# Mutating a nanobody against a bacterial UspA domain-containing protein

Target, a bacterial UspA domain-containing protein: MALSKILVAYDGSQAGASALDLAADIAGTNPNVKVDVVNVVAIPMLTDEQLISFASVLELMERDAKELLGKAVDHLDEIGLENEVETFMLNGTDPAIEISKLADQDSYDMVVIGSRGLGGIKGYLGSVGHKLLSICSKPVLVAK

Starting nanobody, numbered sequentially along the chain: EVQLVESGGGLVQAGGSLRLSCVASGIDLSEIMVAWYRQPPGNERDWVATIYKDSGFQADSVKGRFTVSRDNAKNTLYLQMNSLEPEDTATYYCWDIDDDIWGQGTLVTVSS

All structures and binding effects described here are computed rather than measured.

## 1. E31S/I32D/V34L/I97V

When E31S/I32D/V34L/I97V is introduced, the predicted complex is about as tight as before. Binder Val97 gives up isoleucine's packing against target Pro44, and binder Trp47 loses target Phe54, while the mutated CDR1 residues at most graze the target. The starting design remains the current lead.

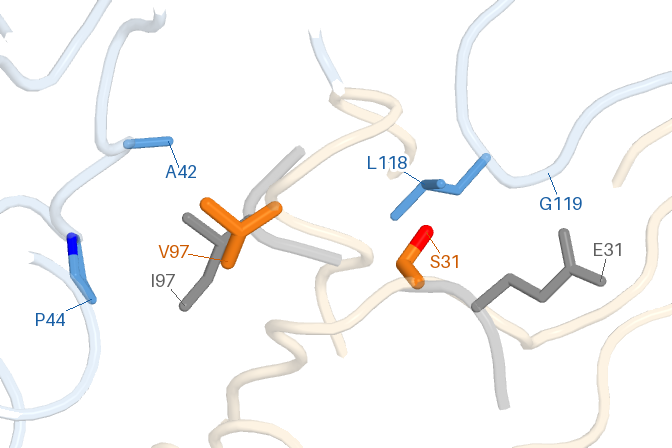
I97V and E31S, with old side chains in gray, new ones in orange, and target Ala42, Pro44, Leu118 and Gly119 in blue. Dashes in these pictures mark polar contacts in a single prediction; the text goes by what most predictions agree on, which may be fewer bonds.

## 2. F57D/Q58Y

Mutant F57D/Q58Y has higher predicted affinity than the current lead and replaces it. In CDR2, Phe57 rests against target Val57 and Leu60. Aspartate instead nestles against helical target residues Ser53, Phe54, Ser56 and Val57, hydrogen-bonding to the Ser56 side chain and the backbone of Ser56 and Val57. A carboxylate suits exposed backbone NH groups, which may explain the gain. Binder Tyr58 only brushes target Ser53, but this mutant cannot separate the two mutations.

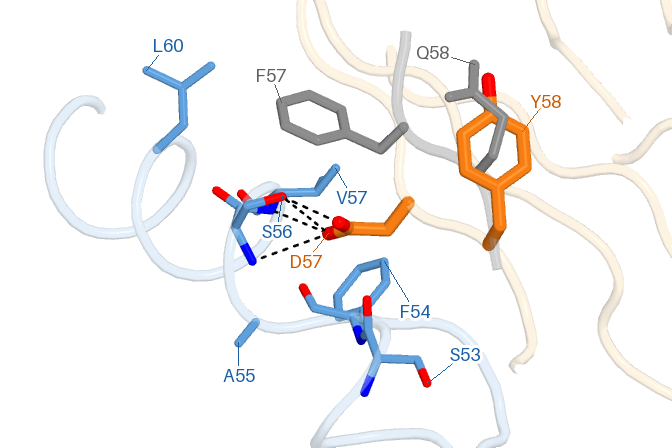
F57D and Q58Y beside target Ser53 to Val57 and Leu60.

## 3. T50S/S55I

Bearing T50S/S55I, the nanobody is predicted to bind far less strongly. In the current lead, Thr50 lies against target Phe54, and Ser55 skims target Ser56, Val57 and Leu60. The mutant cannot be placed reliably, so both the lost threonine methyl and the bulkier isoleucine remain possible causes.

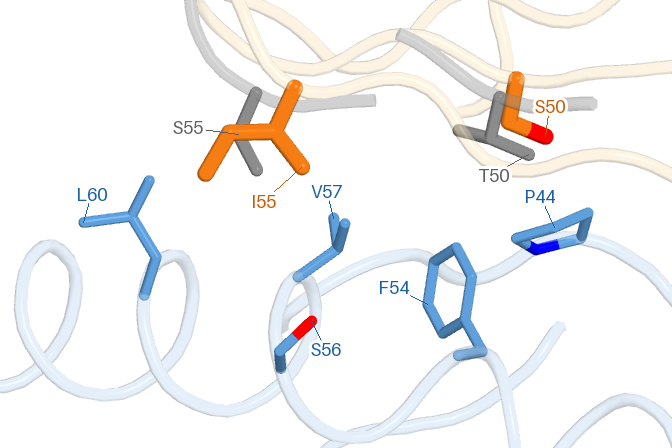
S55I and T50S near target Phe54, Ser56, Val57 and Leu60.

## 4. Y52G/G56P

The Y52G/G56P mutant shows much poorer modelled binding, with no dependable docked structure. Glycine removes the Tyr52 side chain, which covers target Leu60 and Met61 and hydrogen-bonds to Asp64. Proline may also distort CDR2 at Gly56, which has only glancing target contact.

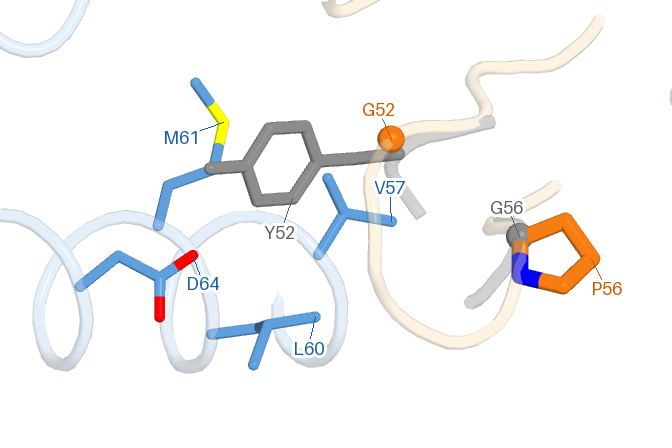
Y52G and G56P laid onto the earlier pose, with target Val57, Leu60, Met61 and Asp64.

## 5. G26K/D57K

Given G26K/D57K, the mutant is expected to fall short of the current lead. Lys57 still reaches target Ser56 and Val57 but loses aspartate's backbone hydrogen bonds, plausibly because its amine cannot accept them. Binder Trp47 also releases target Ser53 and Phe54, and binder Asp60 loses its bond to Ser53. Position 26 stays peripheral.

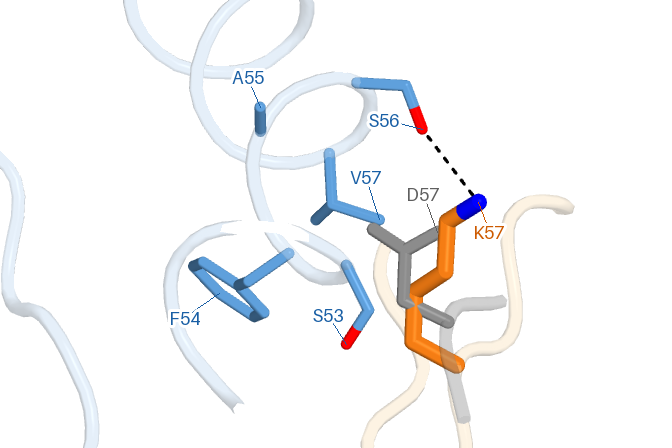
D57K beside target Ser53 to Val57.

## 6. S55P/D57N

With S55P/D57N introduced, the computed complex is far weaker, and its geometry is uncertain. Asparagine removes the charge with which Asp57 meets the target backbone, while proline constrains the loop facing target Ser56. Either could be responsible.

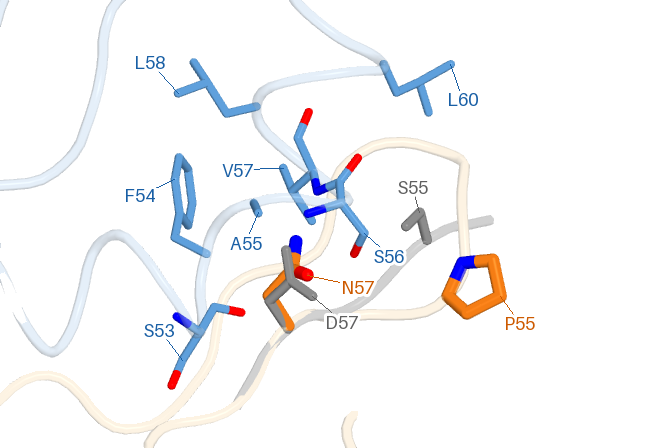
D57N and S55P laid onto the earlier pose, with target Ser53 to Leu58 and Leu60.

## 7. M33N/D57F/I97A/D99N

Mutant M33N/D57F/I97A/D99N has lower predicted affinity than the current lead, and the nanobody shifts on the target. Phe57 lacks aspartate's hydrogen bonds, Asn33 trades packing against target Phe54 and Met61 for a bond to the Ala42 backbone, and Ala97 loses target Pro44. Asn99 keeps its backbone bond to target Ser127. New packing by binder Trp47 and Trp95 apparently does not compensate.

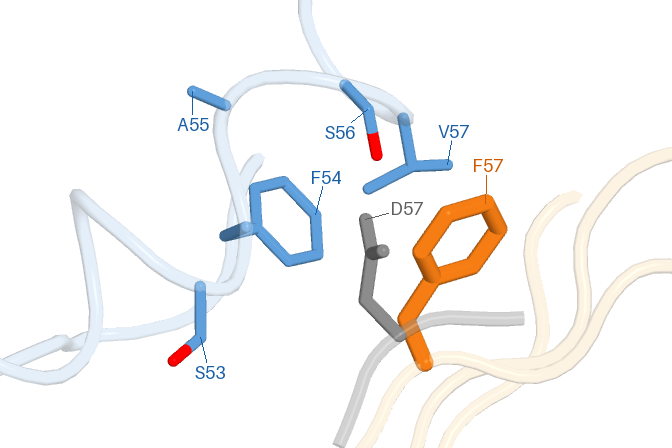
D57F beside target Ser53 to Val57.

## 8. S55V

Bearing S55V, the nanobody is predicted to bind more strongly and becomes the current lead. Where serine only skims target Ser56, Val57 and Leu60, valine sits snugly against them, probably burying nonpolar surface. Isoleucine here in mutant 3 comes with T50S, so its own effect is unknown.

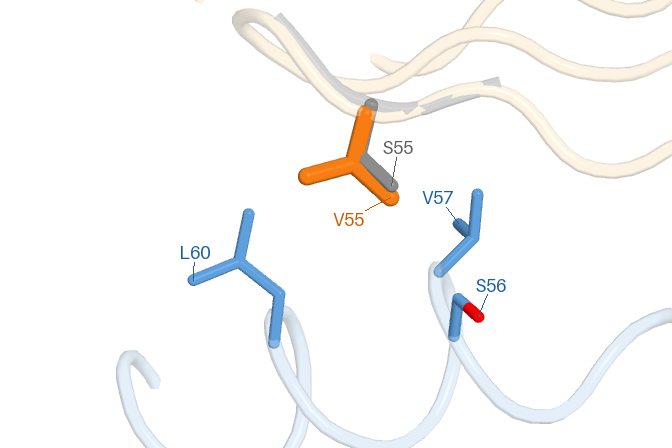
S55V beside target Ser56, Val57 and Leu60.

## 9. V34L

The V34L mutant shows essentially unchanged modelled binding and is not kept. Neither valine nor leucine at this CDR1 position makes lasting contact with the target.

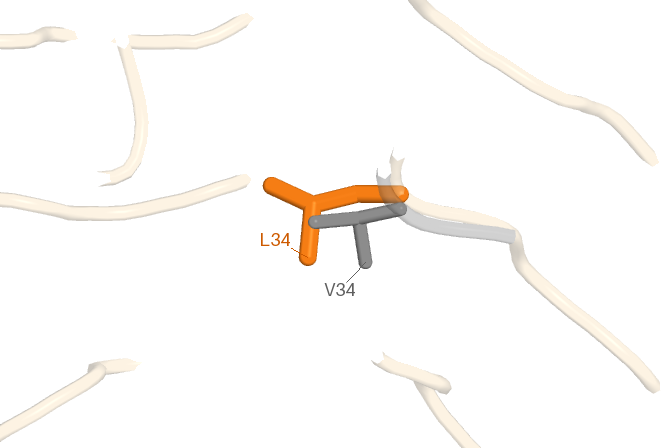
V34L, with no target residue close enough to draw.

## 10. V55S/D57F

Given V55S/D57F, the mutant is expected to fall far short of the current lead. Restoring these starting residues removes valine's packing and aspartate's hydrogen bonds, leaving Phe57 against only target Val57. Binder Met33 loses target Pro44, and new CDR1 contacts with target Leu118 and Gly119 seem a poor substitute.

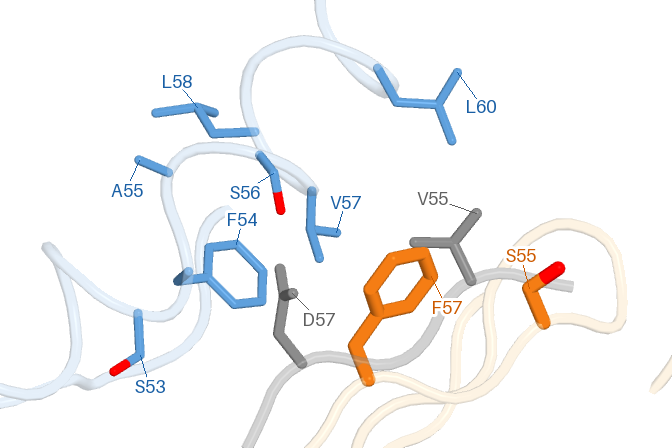
D57F and V55S beside target Ser53 to Leu58 and Leu60.

## 11. I97M

When I97M is introduced, the predicted complex is about equally tight, and the current lead stands. In CDR3, methionine keeps isoleucine's contacts with target loop residues Ala42 and Pro44 and adds Ile43. The cost of ordering a flexible side chain may offset the extra contact.

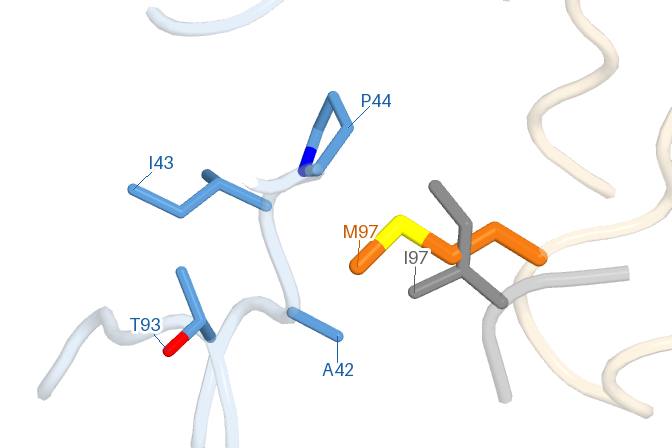
I97M near target Ala42, Ile43, Pro44 and Thr93.

## 12. I27L

Mutant I27L has predicted affinity similar to the current lead and is set aside. Although binder Ile27 meets target Gly119 in the starting design, neither isomer now engages the target consistently.

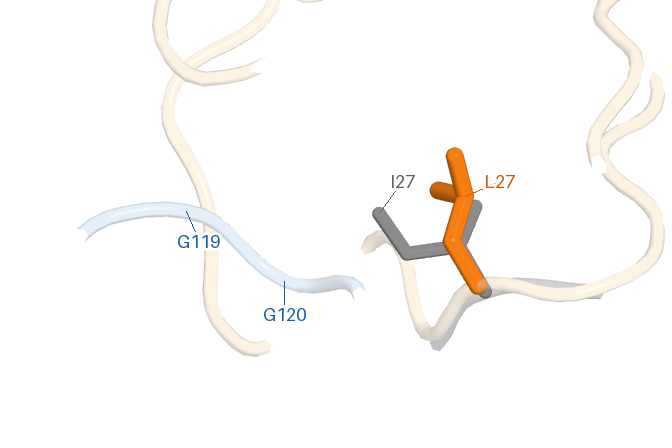
I27L near target Gly119 and Gly120.

## 13. D57F

Bearing D57F alone, the nanobody is predicted to bind far less strongly, and no convincing binding mode emerges. This mutant isolates the importance of Asp57. In the current lead it hydrogen-bonds to the target Ser56 side chain and the backbone of Ala55, Ser56 and Val57. A phenyl ring cannot make these bonds, which probably explains the loss.

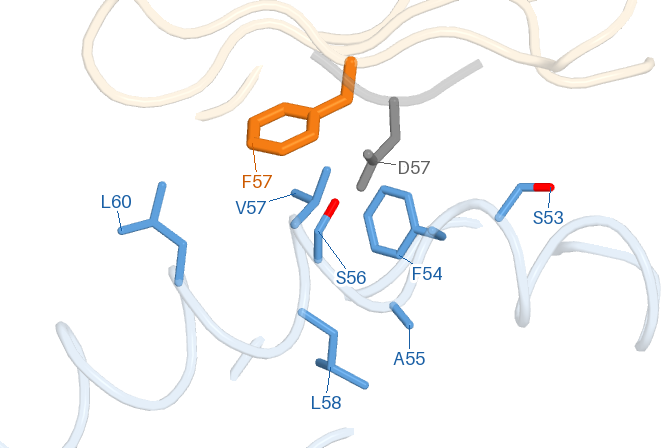
D57F beside target Ser53 to Leu58 and Leu60.

## 14. E31G/M33A/I97V/D98T

The E31G/M33A/I97V/D98T mutant shows better modelled binding and becomes the current lead. Ala33 keeps target Met61 but gives up Pro44 and Phe54, while Val97 adds target Ile43 to Ala42 and Pro44. Position 31 remains out of contact, and position 98 marginal. Smaller side chains may let the target loop settle closer, or removing negative charge may help, but no single mutation can be credited.

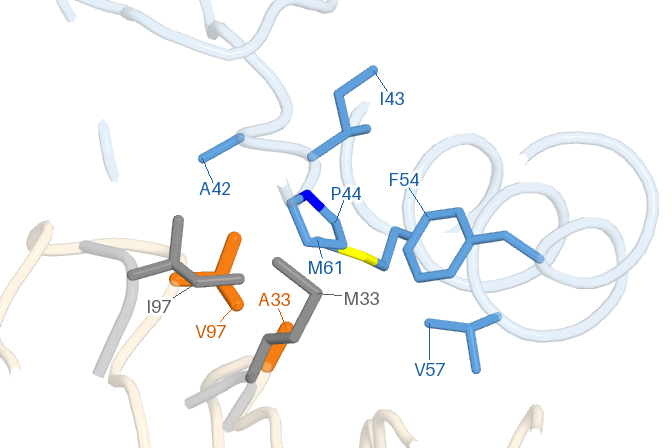
M33A and I97V near target Ala42 to Pro44, Phe54 and Met61.

## 15. G26L/Y52A/V55I/G56S

Given G26L/Y52A/V55I/G56S, the mutant is expected to trail the current lead by a wide margin, and its placement is unreliable. Alanine removes the Tyr52 ring from target Leu60, Met61 and Asp64, while isoleucine may crowd the site that Val55 fills. These changes echo mutants 4 and 3, respectively, but neither is tested alone. The replaced glycines have little or no target contact.

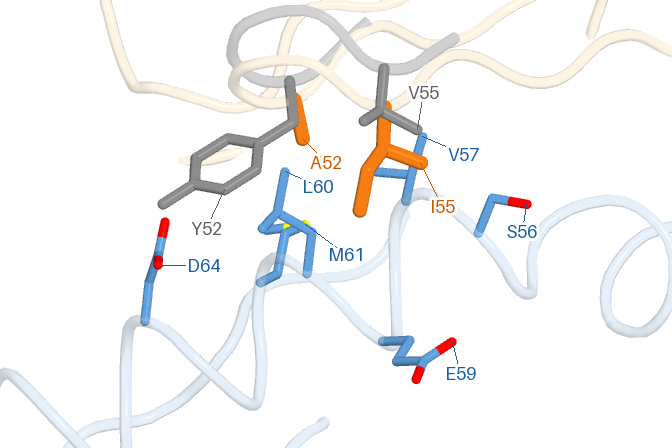
V55I and Y52A laid onto the earlier pose, with target Ser56, Val57, Leu60, Met61 and Asp64.

## 16. T50G/Y58I/D96H/D99Y

With T50G/Y58I/D96H/D99Y introduced, the computed complex is far weaker. Tyr99 bonds to the backbone of target Gly119 and Gly120 but forfeits Asp99's salt bridge to target Arg116 and backbone bond to Ser127. Gly50 retains only a trace of threonine's contact with target Phe54. Both losses may matter, whereas contacts at binder positions 58 and 96 hardly change.

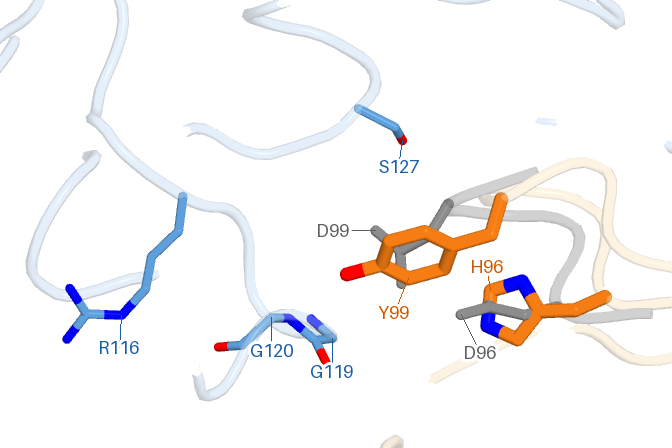
D99Y and D96H near target Arg116, Gly119, Gly120 and Ser127.

## 17. L29I

Mutant L29I has about the same predicted affinity as the current lead and is not adopted. This CDR1 position forms no stable target contact with either side chain.

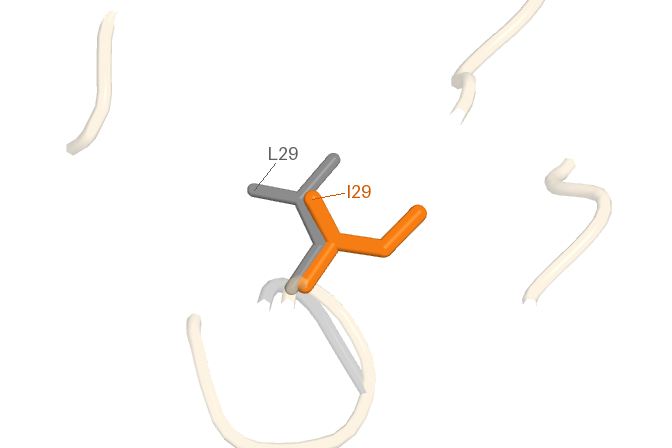
L29I, with no target residue close enough to draw.

## What the target wants from a binder

The best design is mutant 14, which carries E31G/M33A/S55V/F57D/Q58Y/I97V/D98T relative to the start. It is predicted to bind far better than the starting nanobody, through a confidently modelled interface.

Final sequence: EVQLVESGGGLVQAGGSLRLSCVASGIDLSGIAVAWYRQPPGNERDWVATIYKDVGDYADSVKGRFTVSRDNAKNTLYLQMNSLEPEDTATYYCWDVTDDIWGQGTLVTVSS

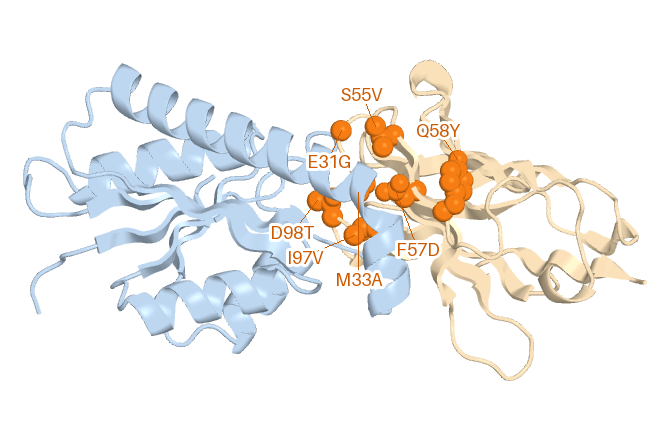
The final complex, with the target in pale blue, the binder in pale orange and side chains that differ from the start as orange spheres.

The predictions favor a CDR2 fitted to the target's helical surface from Ser53 to Asp64. The clearest evidence supports aspartate at binder position 57, to accept backbone hydrogen bonds, and a compact, nonpolar valine at 55. The models also place binder Thr50 against target Phe54, Tyr52 across Leu60, Met61 and Asp64, and Lys53 in a salt bridge with Asp64.

Binder Tyr37, Trp47, Trp95 and an aliphatic residue at 97 cover the target loop from Ala42 to Leu46, and Asp99 pairs with target Arg116. Ala33 and Val97 are favored as part of a group with Gly31 and Thr98. Conservative swaps at binder positions 27, 29 and 34 make little predicted difference.

The predictions argue most directly against phenylalanine at 57. On the weaker evidence of combined mutations, they also discourage lysine or asparagine there, prolines at 55 or 56, isoleucine at 55, shortening Thr50 or Tyr52, and replacing Asp99.